# Side-chain replacements in a minibinder against an *Ignavibacterium* protein

The target is a dinitrogenase iron-molybdenum cofactor biosynthesis domain-containing protein from *Ignavibacterium*.

Target sequence: MSTTLSVAFATNDGINTSAHFGRAKYFEVFKVENGEIKSRERREKPDFHSEANHNHQNQEGHQTRHEIIFSLTEDCDYIVAAGMGYGIYDFLSSKGKHPIVTSVKSIDEALSLLIENKLENHTEKLH

Starting binder sequence: HRRSRRERERQFEAAFRALREEARKARSPRAFRRLMRVARAQKREAPSEDQREFLEQLILLIEIMLRRYRRRQRRAAAARAAQ

Predicted complex (target, then binder):
Amino acid sequence: MSTTLSVAFATNDGINTSAHFGRAKYFEVFKVENGEIKSRERREKPDFHSEANHNHQNQEGHQTRHEIIFSLTEDCDYIVAAGMGYGIYDFLSSKGKHPIVTSVKSIDEALSLLIENKLENHTEKLH
Amino acid sequence: HRRSRRERERQFEAAFRALREEARKARSPRAFRRLMRVARAQKREAPSEDQREFLEQLILLIEIMLRRYRRRQRRAAAARAAQ
């Protein structure tokens, strides 16, 4: 039986997980079948500098940024970062995605752990 | 004059939501390009930096959707050619 897994890692260099999901410049996307990497793709992501938004909480702006993230990761089961805000975490969860906040810095190591169903989710690190 | 400002803000928000919804329904490159043109025109006329920024993000969303649509179309064409 075939097992498939797709995951997007938030990253600035394609090597390490980003501690700042909103600031990350890329998603590194893996498609895995039966434990084997079938593809690896880098997708550009806008830098969502939330601290630079000096206006009030605008629902339309937040929703648009969330939809950009969803559109870039719609074909992924998991979305992984080393740091993530409550808002985007809750949004991705509500869309049936599996956001993970990891303490693992290396993308390759995190991917291996995820394939083995051993990658821990540290929700206490949400900010 | 307070009423007038609130009306303009409501009009902006309604137009913004409508464009985003139309982009979700778009099923051709022509539709996506039309929506980007409308959004760019609204951005040029937007009186505040916040409104311009929101429209800039909306244009980006539409561009991402168009790129995904074209990728799907190329894959479908390649699959047909392989048969």

All structures here are modelled, so every effect on binding is a prediction rather than a measurement.

## F16N, Q57Y and L60Y

In the starting binder, the initial reference, F16 on helix 1 rests against target E60, while Q57 and L60 on helix 3 meet target R65 and P46. With all three replaced, the design is less likely to bind, by the model, and has no reliable placement. The tyrosines may be too bulky, or the phenylalanine may be missed.

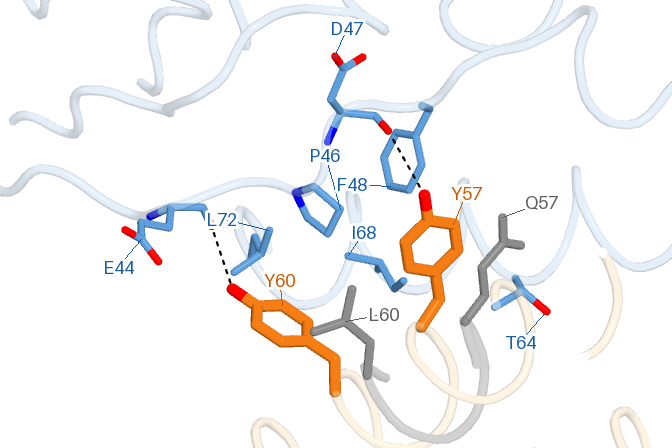
Q57Y and L60Y near target P46, F48, T64 and I68, with old side chains gray, new ones orange and target residues blue. Here and below, any dashes link polar atoms that lie close in one sampled model; only those that persist from model to model count as bonds in the text.

## R20Q, L61R and R72M

Binder R20 forms a salt bridge with target E60 and hydrogen bonds to its backbone, Q63 and T64. Binder L61 lies against target E67 and I68, and binder R72 pairs with target E74. The model makes this design far less likely to bind and cannot settle its position. Losing salt bridges and putting charge into a nonpolar contact could each contribute.

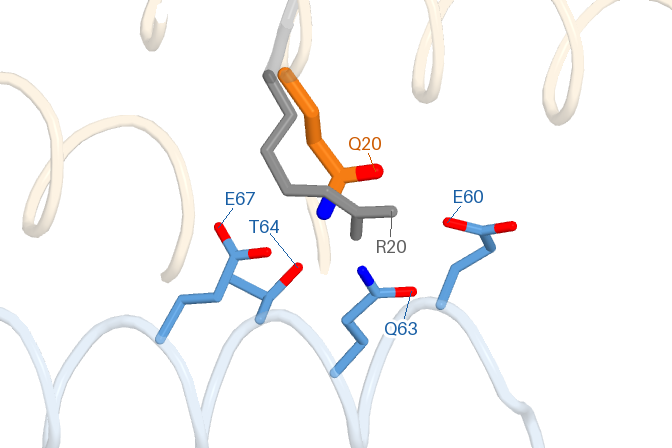
R20Q, laid onto the reference pose, with target E60, Q63, T64 and E67.

## L61Q

Here only binder L61, the leucine against target E67 and I68, is replaced. Binding becomes far less likely in the model, again without a dependable pose. Glutamine is not much larger than leucine, which suggests that the position needs a nonpolar surface against the target helix.

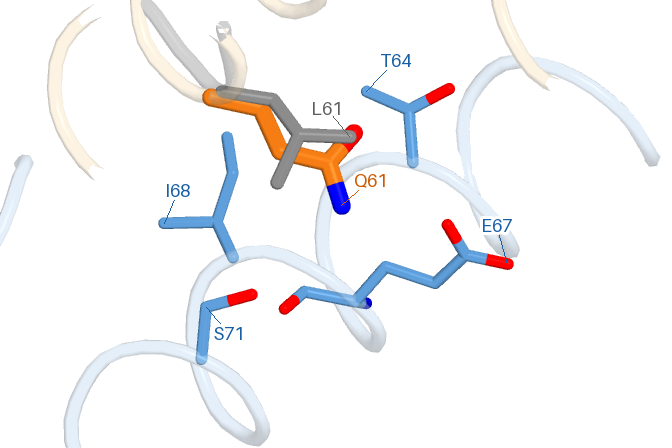
L61Q, laid onto the reference pose, with target T64, E67, I68 and S71.

## F54Y

F54, on binder helix 3, covers target N58 and G61. With tyrosine there, the predicted chance of binding is about the same, and the reference stands. The ring keeps these contacts, and binder Q57 gains a hydrogen bond to target R65. The added hydroxyl seems merely tolerated.

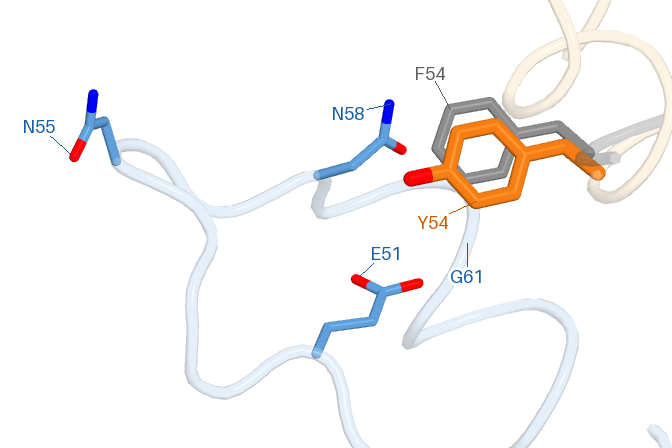
F54Y beside target N55, N58 and G61.

## R17M, L60F and R68F

Binder R17 pairs with target E60, binder L60 touches target P46, and binder R68 bridges to target E74 while hydrogen bonding to the backbone of target S71. By the model, the resulting design is less likely to bind and is set aside. Its placement is uncertain. Removing positive charges that face glutamates is a plausible cause, although the ring at binder position 60 may also matter.

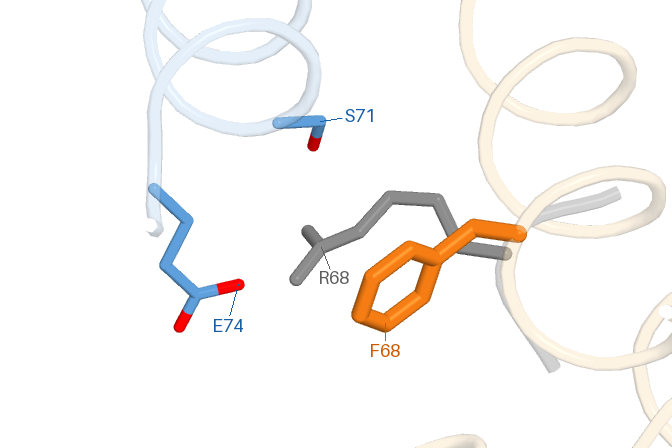
R68F, laid onto the reference pose, with target S71 and E74.

## D50G

D50, on binder helix 3, has no lasting contact with the target. The glycine design is more likely to bind, by the model, and becomes the reference. Glycine makes no steady contact either, and binder R71 now approaches the like-charged target R43, so the contacts do not explain the gain. Removing a negative charge may suit this glutamate-rich surface.

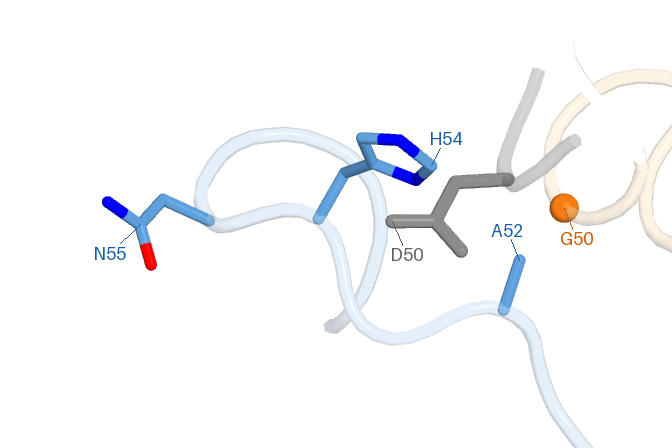
D50G near target A52, H54 and N55.

## M65S

M65, on binder helix 3, only grazes target E67 and S71. Shortening it to serine leaves the modelled likelihood of binding essentially unchanged, and methionine stays. Serine still brushes target S71, and the position appears peripheral.

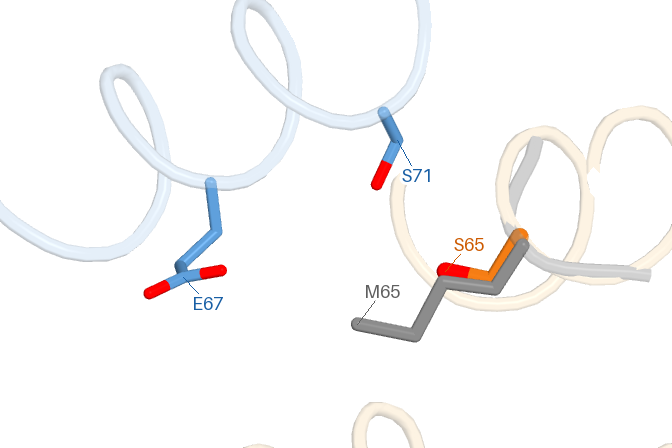
M65S with target E67 and S71.

## L60Q

Binder L60 sits against P46 in a target loop. With glutamine in its place, the model finds the design far more likely to bind, making it the new reference. Glutamine keeps the proline contact, while binder I64 gains contact with target I68 and binder R75 pairs with target D75. A flexible, polar side chain may let helix 3 seat better here than leucine or the aromatic rings do.

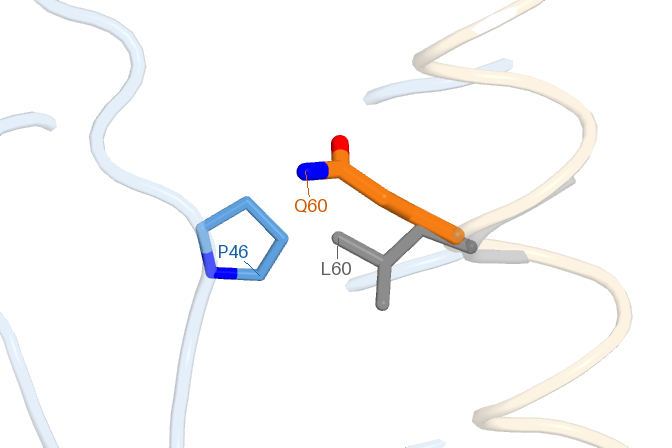
L60Q beside target P46.

## Q51I

Q51, on binder helix 3, makes no consistent target contact. Isoleucine leaves the design less likely to bind in the model and is not kept. It makes no steady contact either, so the interface offers no explanation. A β-branched, nonpolar residue may suit this part of the helix poorly.

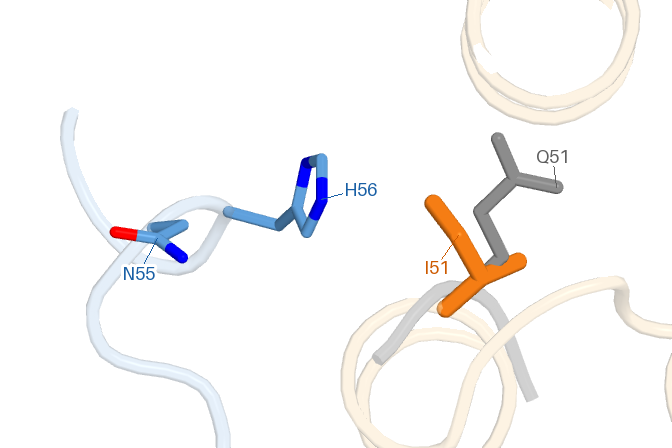
Q51I near target N55 and H56.

## R20K, Q57L and I64V

In the reference, binder R20 bridges target E60 and E67 and hydrogen bonds to Q63, T64 and the E60 backbone. Binder Q57 only skims target F48, G61, T64, R65 and I68, while binder I64 meets target P46, I68, S71 and L72. Together the replacements give a design that is more likely to bind, by the model, and it takes over as the reference.

Binder L57 now nestles against the residues that glutamine skimmed. Binder K20 keeps the salt bridges and the bond to target T64, and binder V64 gives up only target P46. The pairing of binder R75 with target D75 disappears. Better filling of a partly nonpolar hollow is an attractive explanation, but no replacement is tested alone.

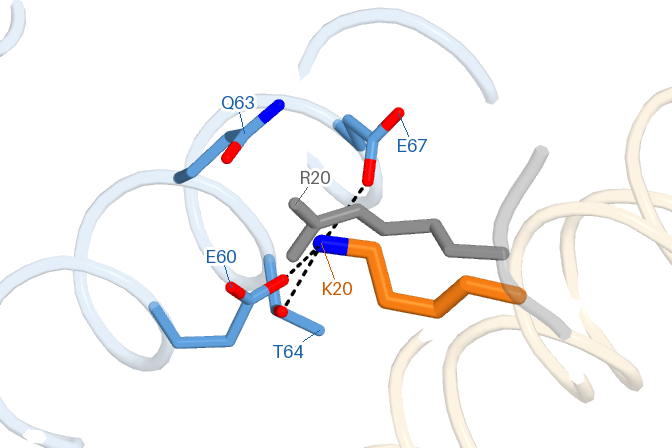
R20K with target E60, Q63, T64 and E67.

## R24I, F54K and L57A

Binder R24 pairs with target E67, binder F54 now lies over target Q57 and G61, and binder L57 fills the hollow by target F48 and I68. Replacing them makes binding far less likely in the model. Binder I24 loses steady contact, and binder A57 reaches only target T64. Binder K54 pairs with target E60, but binder K20 loses that partner, and like charges approach elsewhere. The new salt bridge apparently cannot offset the lost packing and charge pairs.

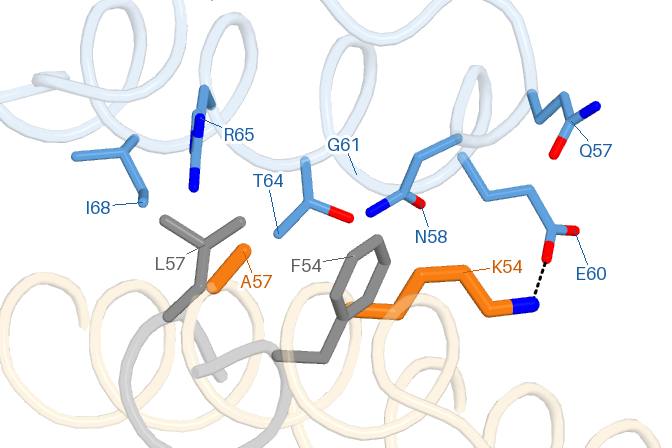
L57A and F54K with target N58, E60, G61, T64 and I68.

## G50N

Binder G50 has no steady partner on the target. The asparagine design is about as likely to bind, by the model, so glycine remains. Asparagine just brushes target H56. Since it resembles aspartate without the charge, the earlier gain probably reflects charge removal more than glycine's flexibility.

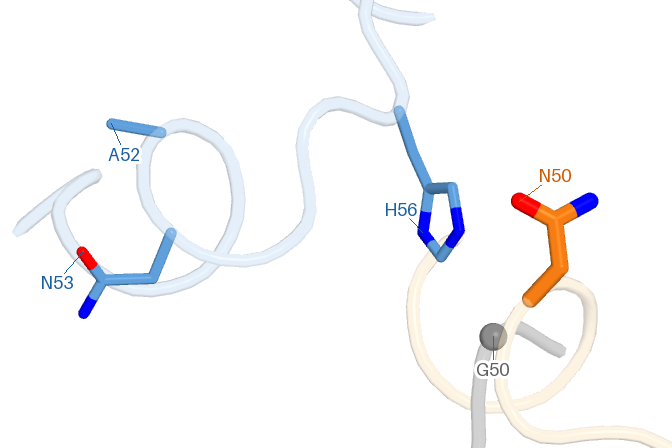
G50N near target A52, N53 and H56.

## R68Y

Binder R68 lies along target S71 and E74, forming a salt bridge with the glutamate. Tyrosine alone makes the design far less likely to bind, according to the model, and no trustworthy pose emerges. As with phenylalanine earlier, a neutral ring seems a poor substitute for a long, positive side chain.

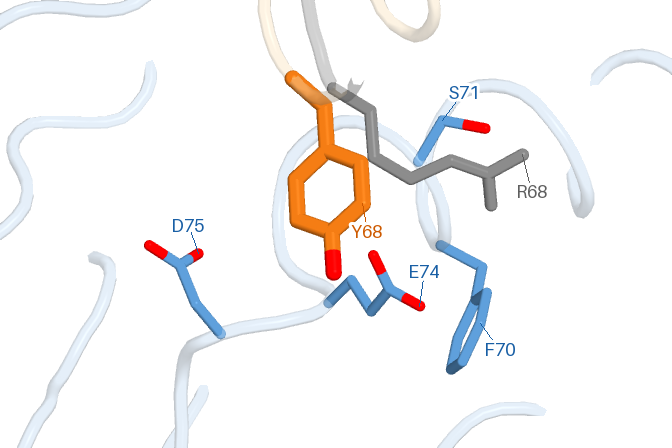
R68Y, laid onto the reference pose, with target F70, S71, E74 and D75.

## F16M, L61N and R67Y

Binder F16 rests on target E60, binder L61 on target T64, E67 and I68, and binder R67 hydrogen bonds to the backbone of target E44. The model rates this design far less likely to bind and places it differently. Binder M16 has no steady contact, binder N61 meets target I37, and binder Y67 reaches target S106, D108 and E109. These contacts probably reflect loss of the original fit. A polar residue at binder position 61 is a likely contributor, given L61Q.

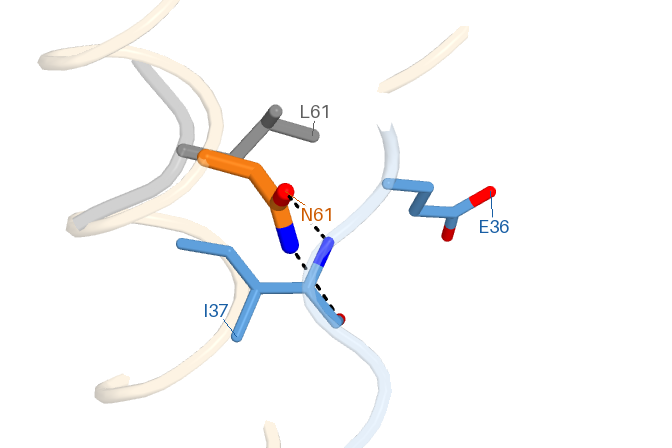
L61N near target E36 and I37, with the old binder laid onto the new pose.

## E13D, E53S and R67L

Binder E13 grazes target H56 and Q57, binder E53 grazes target S50, and binder R67 bonds to the target E44 backbone. The predicted likelihood of binding hardly moves, and the reference is retained. None of the new residues makes steady contact, and binder R17 no longer leans on target E60. These edge contacts, including the backbone hydrogen bond, appear dispensable.

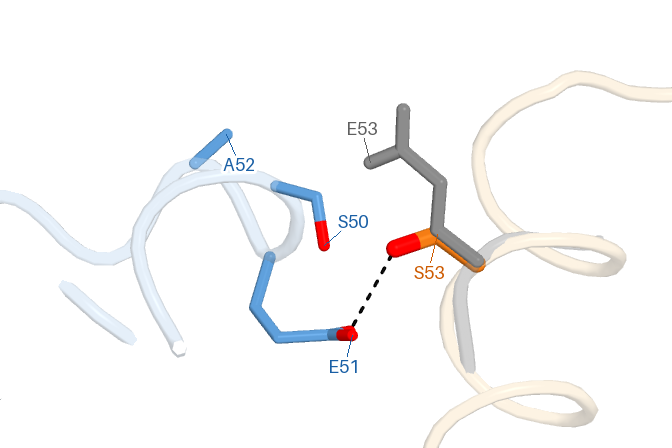
E53S near target S50, E51 and A52.

## F16L, E53H and R71Q

Binder F16 touches target E60, and binder E53 skims target S50. Binder R71 lies against the like-charged target R43 and hydrogen bonds to the target S71 backbone. This combination is far less likely to bind, by the model. Binder L16 loses steady contact, binder H53 brushes target residues 51 to 53, and binder Q71 bonds to target E41. Binder R68 leaves its packing with target S71 and E74 for a position near R43 and D75, and binder L57 loses target I68. Helix 3 seems to shift, though no single replacement can be blamed.

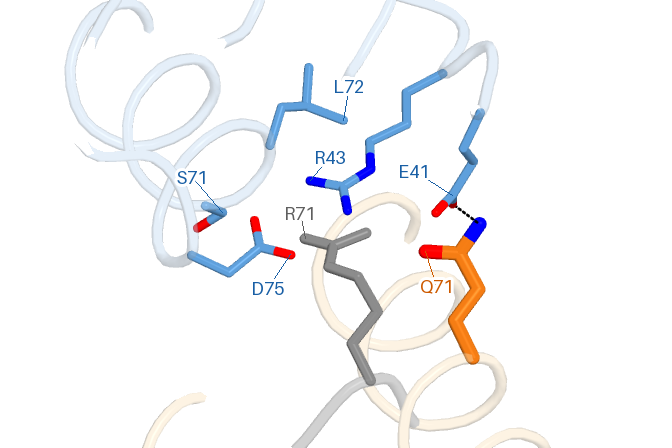
R71Q with target E41, R43, S71 and D75.

## What the predictions favor

The best design carries R20K, D50G, Q57L, L60Q and I64V. It has a confidently modelled interface and is predicted to be far more likely to bind than the starting binder.

Final binder sequence: HRRSRRERERQFEAAFRALKEEARKARSPRAFRRLMRVARAQKREAPSEGQREFLELLIQLIEVMLRRYRRRQRRAAAARAAQ

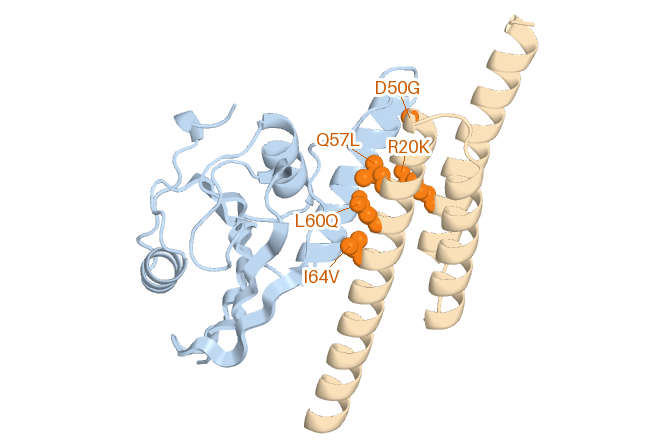
The final complex, with the target pale blue, the binder pale orange and the side chains that differ from the start as orange spheres.

The predictions favor a nonpolar strip on binder helix 3, with L57, L61 and V64 covering the surface around target F48, T64, I68 and L72. The evidence is clearest for leucine at 61. Binder position 54 accepts phenylalanine or tyrosine over target G61, and binder position 60 does best with glutamine beside target P46.

Around this strip, the model favors positive side chains facing the target's glutamates: binder R17, K20 and R24 toward E60 and E67, and binder R68 and R72 toward E74. Only R68 is tested alone. Binder F16 also seems worth keeping, although it is only replaced in combinations. Binder position 50 prefers a small neutral residue, while 13, 53, 65 and 67 appear tolerant.

The binder changes to avoid, by these predictions, are polar or charged residues at 61, aromatic rings at 68, aspartate at 50 and isoleucine at 51. With less certainty, the same holds for large rings at 60 and alanine at 57.